Let's start with the surface this nanobody covers. It is mostly one face of a helix, greasy in the middle and charged toward the ends, with a loop alongside that adds a few more places to hold on. The target is a CRM domain-containing protein from an unclassified member of Candidatus Bathyarchaeota, and CRM domains are best known for binding RNA. Everything I say about structure and binding is a structure-prediction model's reasonable guess, and none of it has been measured.

The target sequence: MTIPLEKLRRLRAQAHGLKPLVQIGKEGVTEAQVETIKRHLDHHELIKVKFNEHKDQRRELSAIIAEKTGSEQVSLTGNTLTLYRANPDPAKRKVSP

The starting nanobody: QVQLVESGGGLVQPGGSLRLSCAASGSISRIVEMGWYRQAPGEQRESVASMFIGNMPLYADSVKGRFTISRDNAKNTVALQMNSLKPEDTAVYYCHALFVSGDRRESYWGQGTQVTVSS

Folding the sequences together gives this model.
Amino acid sequence: MTIPLEKLRRLRAQAHGLKPLVQIGKEGVTEAQVETIKRHLDHHELIKVKFNEHKDQRRELSAIIAEKTGSEQVSLTGNTLTLYRANPDPAKRKVSP
Amino acid sequence: QVQLVESGGGLVQPGGSLRLSCAASGSISRIVEMGWYRQAPGEQRESVASMFIGNMPLYADSVKGRFTISRDNAKNTVALQMNSLKPEDTAVYYCHALFVSGDRRESYWGQGTQVTVSS
């Protein structure tokens, strides 16, 4: 899935200052973390995930997380992945990309 | 540029076993994930099992303990051992590979292989 560049820039601006809601530790990407990320995306639509471990694989793991959560990768800056997924219920959408 | 070929589907009785196999060919040097999705009639395609780089498996809750994924990175093949099969496992099973190129991810899919669990 690919976000148009204009929307990507707006999402990155809205993500500035957000703190990570999920940490990737020694166990890597787990199904519990995938489900947790999905719940955060449902609530917030735009979230950050921080790599505390597996930093050398963060690009690959970021692609995997985005694929498994059905979200778009907005950025990977340092060790912090920013993800976006619009709430499927239009009435609950909070982020304007 | 990447092709995936599945094999090993078929008809089995409840409680039976099947082994699916998938081979990737083409420009395969940057595949970071290979795995299996399935789709039953009238349902959305769902993830079943994935093998990430570094031999990290991920399973859907519904198959955990019954299915085992294995990957041969040198041959870019992935296999799914399916034990204790239930009628609910009936679906078309698709091999999936995730390729990472720069800042973009690309998904590749096989044509699918039918698994039917029925008396």

Residues are numbered straight along each chain, not by an antibody scheme. On the target, the greasy centre is Ala63 and Ile64, Glu67 and Lys68 supply charge, and Val29 and Thr30 sit in the neighbouring loop. On the binder, CDR1 brings Val32 and Glu33, CDR2 brings Phe52, Ile53 and Leu58, and CDR3 brings Leu98, Arg105 and Ser107. This is our first template, and each mutant is compared with the template of the moment.

We begin in CDR2 with Phe52Tyr. In the template, Phe52 rests against the target's Val29 and Ile64. Where Phe52Tyr is made, this binder's predicted affinity is preserved. Tyr52 keeps Ile64, adds Leu61, and its side chain hydrogen-bonds to the backbone of Val29. The new polar contact may simply offset the cost of putting a polar group in a greasy spot. The template stays as it is.

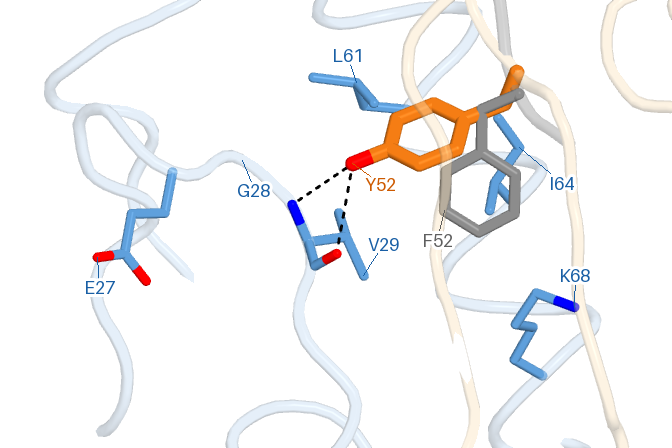
Close-up of Phe52Tyr, with the old side chain gray, the new one orange and target residues including Val29, Leu61 and Ile64 blue. These views use one predicted model apiece and draw its polar contacts as dashes; the text counts only contacts that most of the models share.

Next is CDR1, and the mutation Glu33Ser. Glu33 forms a salt bridge with the target's Lys68, so this mutation removes a charge that has a partner. Owing to Glu33Ser, the modelled complex strengthens. Ser33 now sits against Ile64, and Met56 of the binder picks up Gly28 and His54. The contacts don't fully explain the gain, but a small, uncharged residue may suit the ground beside Ile64 better than a charged one. Glu33Ser goes into the template.

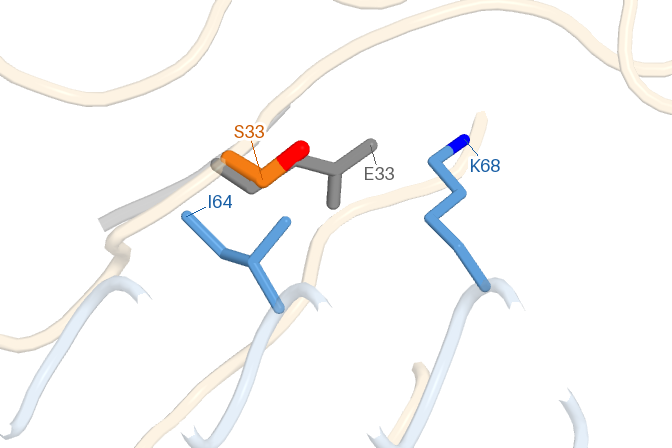
Close-up of Glu33Ser beside the target's Ile64 and Lys68.

Back to position 52, this time with Phe52Leu. In the current template, Phe52 touches Val29, Ile64 and the edge of Lys68. The Phe52Leu variant — a keeper; it is predicted to bind the target better. Leu52 holds Val29 and Ile64 and gives up Lys68, which the binder's Leu58 now reaches instead. Met56 moves from His54 to Val29. A likely reason is that leucine is greasy enough for this spot while taking up less room than an aromatic ring. The template now carries Leu52 as well as Ser33.

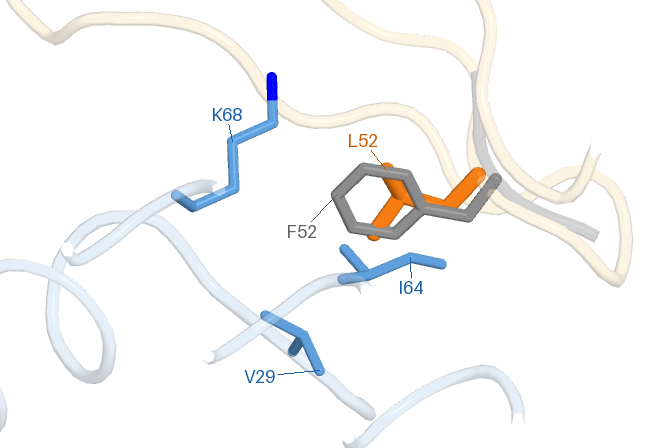
Close-up of Phe52Leu near the target's Val29, Ile64 and Lys68.

Now CDR3, and Val100Leu. Val100 sits at the margin of the interface, with only a light touch on the target's Ala63. Val100Leu seems to enhance affinity, at least in the computation. Leu100 makes real contact with Ala63 and extends to Arg59 and Glu60, while the binder's Ile53 gains Gln57 and Leu61. The longer side chain probably covers helix surface that valine is too short to reach. This mutation is carried forward too.

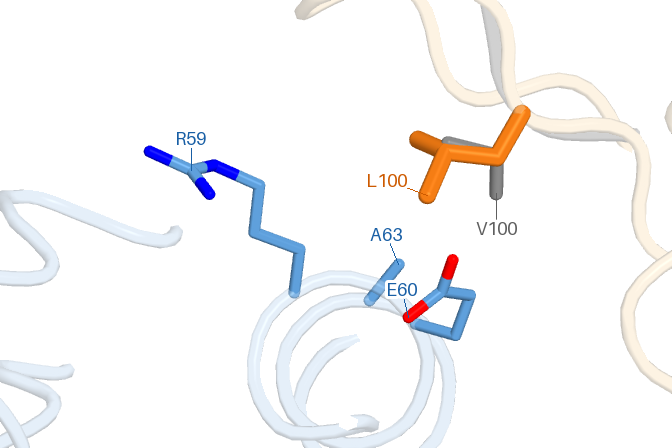
Close-up of Val100Leu against the target's Arg59, Glu60 and Ala63.

In CDR1 again, we try Val32Ile. Val32 lies against the target's Glu60 and Ile64. Binding-wise, the Val32Ile variant is predicted to be unchanged. Ile32 meets the same two residues, and the only difference elsewhere is that Leu98 lets go of Ala63. Both side chains are greasy and similar in size, so a neutral result is unsurprising. The template is kept.

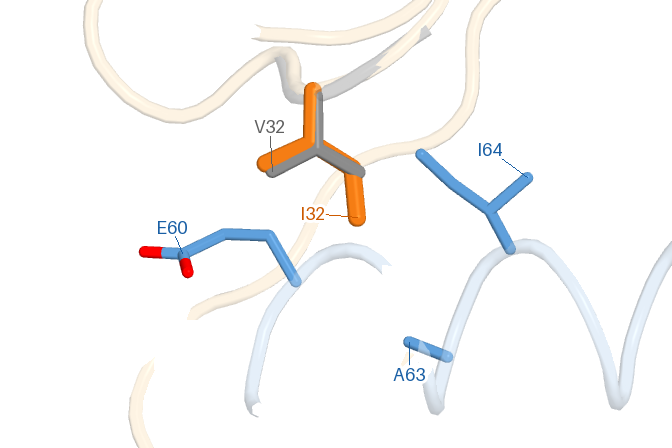
Close-up of Val32Ile near the target's Glu60, Ala63 and Ile64.

Next comes Leu98Gln, in CDR3. Leu98 sits on the greasy centre of the helix, touching Ala63, Ile64 and Glu67. Adding Leu98Gln to the binder should make binding much weaker, according to the model. Gln98 does hydrogen-bond to the backbone of Ala63, and Arg30 of the binder gains a salt bridge with Glu60. But Ile64 is lost at this position, and Leu52 and Ile53 lose contacts as well. The likely lesson is that a polar side chain is a poor substitute for a greasy one here. We return to the template.

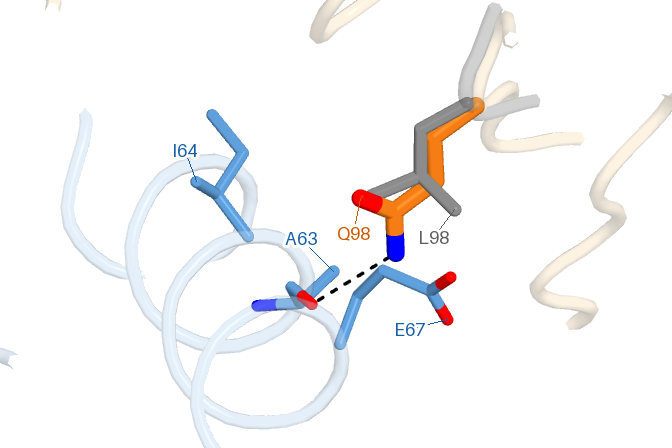
Close-up of Leu98Gln over the target's Ala63, Ile64 and Glu67.

Pro57Thr takes us back to CDR2. Pro57 has no lasting contact with the target. Where Pro57Thr is made, the predicted affinity holds level. Thr57 only grazes Glu31. Around it, the backbone of Tyr59 hydrogen-bonds to Glu31 and Lys64 forms a salt bridge with it, while Leu52 and Met56 both lose Val29. Those gains and losses may cancel out. The template stands.

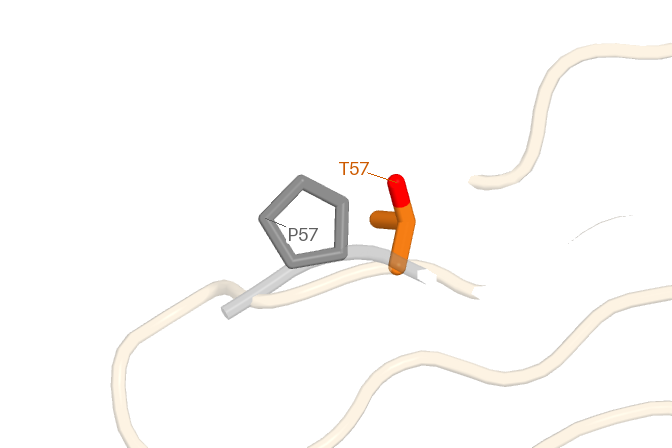
Close-up of Pro57Thr, where no target residue is close enough to be drawn.

At the far end of CDR3 we make Ser107Gln. Ser107 hydrogen-bonds to the target's Glu67. Owing to Ser107Gln, the complex weakens in the prediction. Gln107 keeps that hydrogen bond, and two new salt bridges appear, Arg30 with Glu60 and Asp103 with Arg59. Against that, Ile53 loses Leu61 and Arg105 loses its packing against Glu67. Since the polar contact survives, the extra size of glutamine is the more likely problem. The template is unchanged.

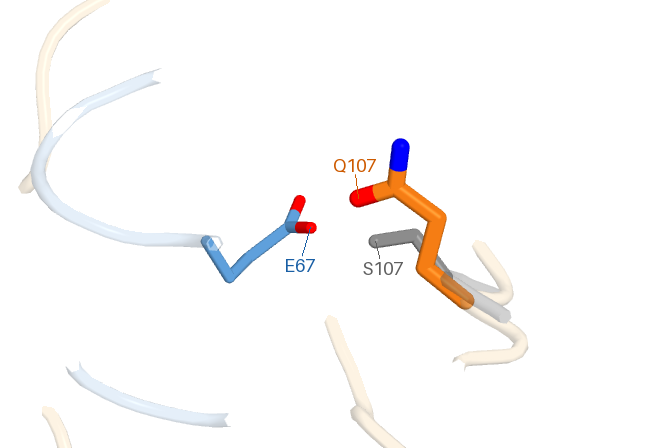
Close-up of Ser107Gln at the target's Glu67.

Arg105Ser touches what looks like the busiest residue in the interface. Arg105 lies along Ala63, Ala66 and Glu67, forms a salt bridge with Glu67, and hydrogen-bonds to the backbone of Ser71. The Arg105Ser variant — no gain, no loss, by prediction. Ser105 merely grazes Ala63, and Ser107 loses its hydrogen bond to Glu67. In exchange, Tyr37 and His96 both hydrogen-bond to Glu67. Those replacements may make up for the arginine, though counting contacts alone would not have told us so. The template keeps Arg105.

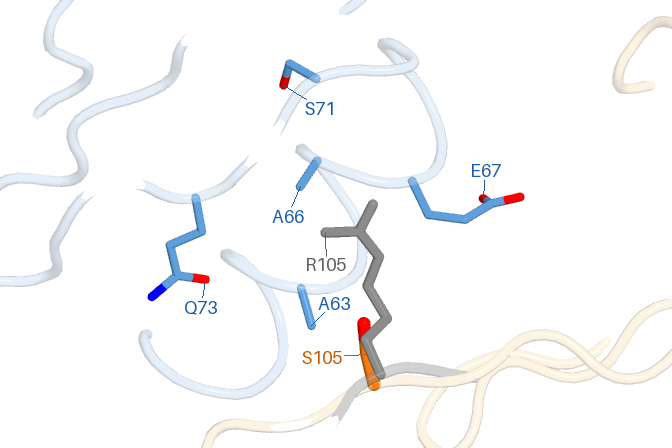
Close-up of Arg105Ser near the target's Ala63, Ala66, Glu67, Ser71 and Gln73.

Leu58Val, in CDR2, is a small trim. Leu58 covers Val29, Thr30, Glu31 and Lys68 of the target. Leu58Val seems to diminish the predicted affinity. Val58 is left with Glu31 alone, and further off Ser47 loses its hydrogen bond to Lys68, Ile53 loses Leu61 and Leu98 loses Ala63. Valine is still greasy but shorter, which probably costs it the reach this position needs. The template goes on with Leu58.

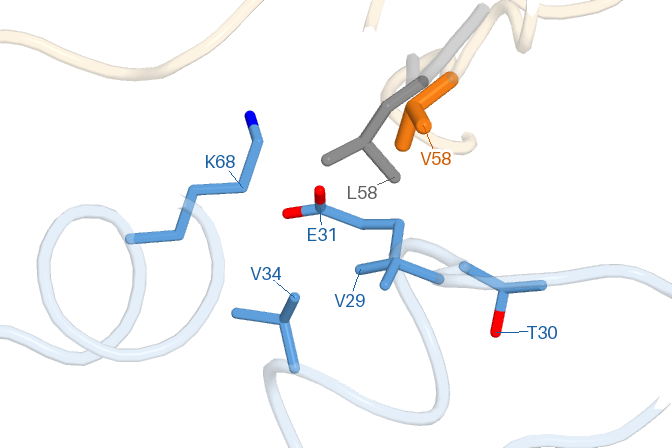
Close-up of Leu58Val among the target's Val29, Thr30, Glu31, Val34 and Lys68.

Right beside it is Tyr59Asp. Tyr59 makes only slight contact with the target's Glu31. Binding-wise, the Tyr59Asp variant is expected to be no different. Asp59 also makes only slight contact with Glu31, and Ile53 loses Gln57. Two like charges near each other could be a worry, but with so little contact there is probably not much at stake. The template stays put.

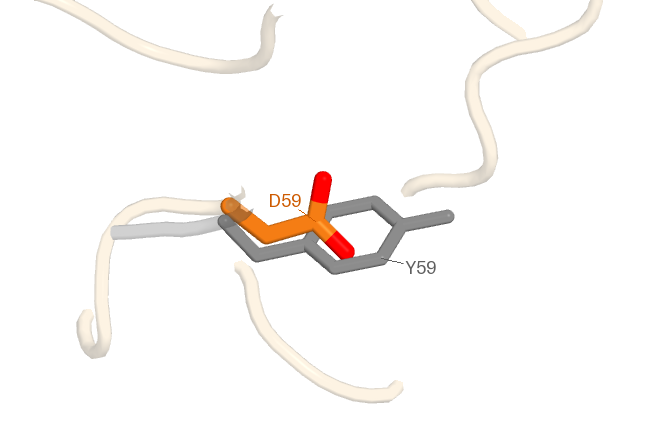
Close-up of Tyr59Asp, where no target residue is close enough to be drawn.

We return to position 33 with Ser33Lys. Ser33 in the template rests against Ile64, with Lys68 of the target close by. Adding Ser33Lys to the binder should make binding far weaker, the model predicts. It doesn't settle on a dependable placement for this mutant, so there are no new contacts to interpret. A plausible reason is that a long, positively charged side chain is unwelcome beside Ile64 and the like charge of Lys68. The template remains as it was.

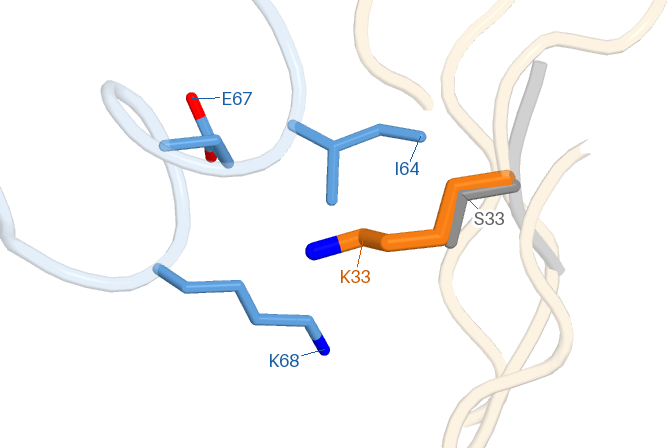
Close-up of Ser33Lys, laid onto the earlier design's pose, with the target's Ile64, Glu67 and Lys68.

Position 52 comes up again, with Leu52Trp. Leu52 touches Val29 and Ile64. Where Leu52Trp is made, this binder's predicted affinity falls steeply. Trp52 keeps both contacts and even adds Leu61. Its neighbours do less well: Ile53 loses Leu61, and Met56 loses both Val29 and Leu61. The bulk of tryptophan may be crowding them out. Leu52 stays in the template.

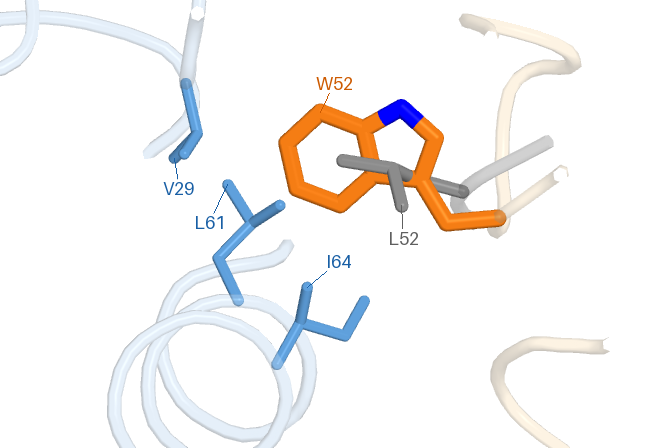
Close-up of Leu52Trp near the target's Val29, Leu61 and Ile64.

In CDR3 we make His96Tyr. His96 only brushes the target's Glu67. Owing to His96Tyr, the predicted complex weakens. Tyr96 actually gains a hydrogen bond to Glu67 and sits firmly against it, and Arg105 reaches Met1, while Ile53 loses Leu61. On paper that looks like a better interface, so the contacts don't explain this result. The template keeps its histidine.

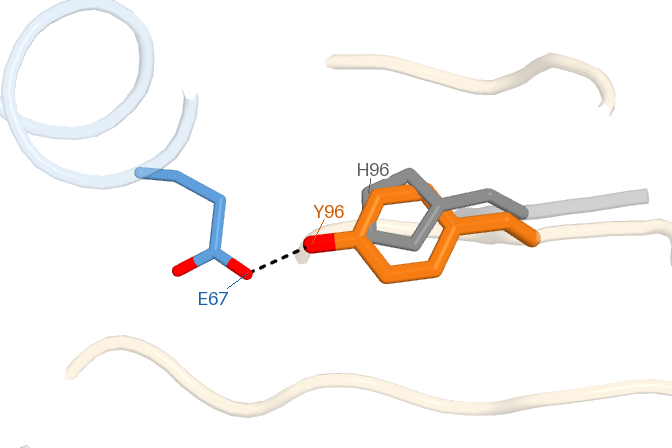
Close-up of His96Tyr at the target's Glu67.

Ser107Thr brings us back to the serine that hydrogen-bonds to Glu67. The Ser107Thr variant — a drop; it is predicted to bind the target worse. Thr107 keeps the hydrogen bond, but Ile53 loses both Gln57 and Leu61. As with glutamine here, the polar contact survives and the side chain is larger, so size is again the likelier culprit. The template holds.

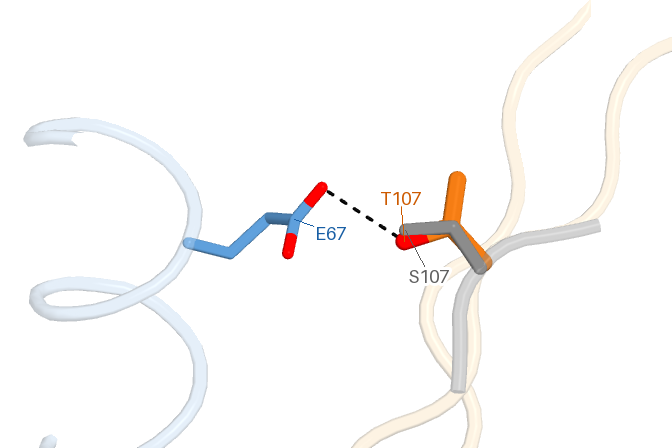
Close-up of Ser107Thr at the target's Glu67.

At the same position, Ser107Ala takes away the hydroxyl that lets Ser107 hydrogen-bond to Glu67. Ser107Ala seems to leave the predicted affinity intact. Ala107 has only a faint contact with Glu67, His96 now hydrogen-bonds to that residue, and Leu58 loses Lys68. The serine's own hydrogen bond therefore looks dispensable, perhaps because histidine can stand in. The template does not change.

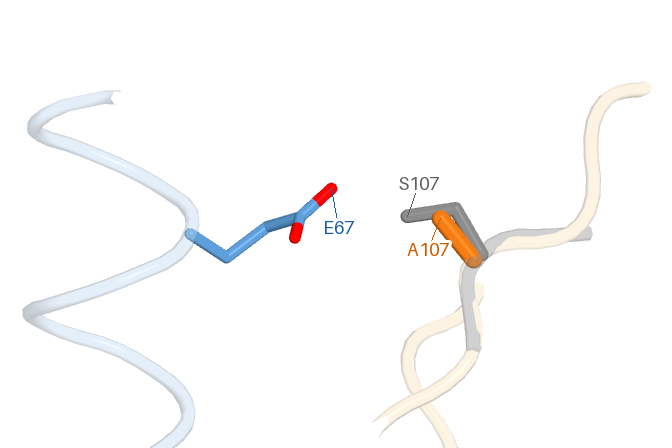
Close-up of Ser107Ala at the target's Glu67.

So the best design is the template carrying Glu33Ser, Phe52Leu and Val100Leu, and it is predicted to bind far better than the starting nanobody.

The final design: QVQLVESGGGLVQPGGSLRLSCAASGSISRIVSMGWYRQAPGEQRESVASMLIGNMPLYADSVKGRFTISRDNAKNTVALQMNSLKPEDTAVYYCHALFLSGDRRESYWGQGTQVTVSS

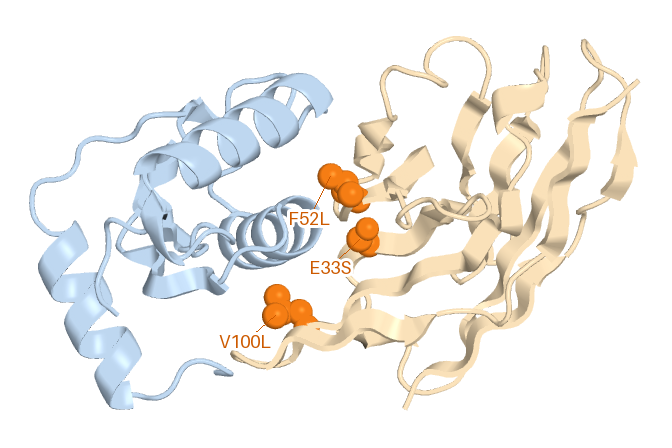
The whole final complex, with the target pale blue, the binder pale orange and the side chains that differ from the start shown as orange spheres.

What does this target want from a binder? Above all, the predictions favor greasy side chains of the right size over the helix centre and the loop beside it. Position 98 calls for leucine rather than polar glutamine. Position 52 does best with leucine: phenylalanine and tyrosine trail it, and tryptophan is much worse. Leucine also beats valine at 58 and at 100, where reach seems to matter, while at 32 valine and isoleucine serve equally well.

Near Lys68, position 33 favors a small, uncharged residue. Serine beats glutamate despite the lost salt bridge, and lysine is strongly disfavored. Position 107 should stay small, since serine and alanine rank alike while threonine and glutamine fall behind.

Polar contacts deserve some caution. Arg105 makes many, yet serine does about as well there, and tyrosine at 96 gains a hydrogen bond while ranking worse. Positions 57 and 59, at the edge, tolerated the one change tried at each. The predictions favor filling the greasy surface with side chains that fit, and avoiding bulk or misplaced charge added for the sake of one more contact.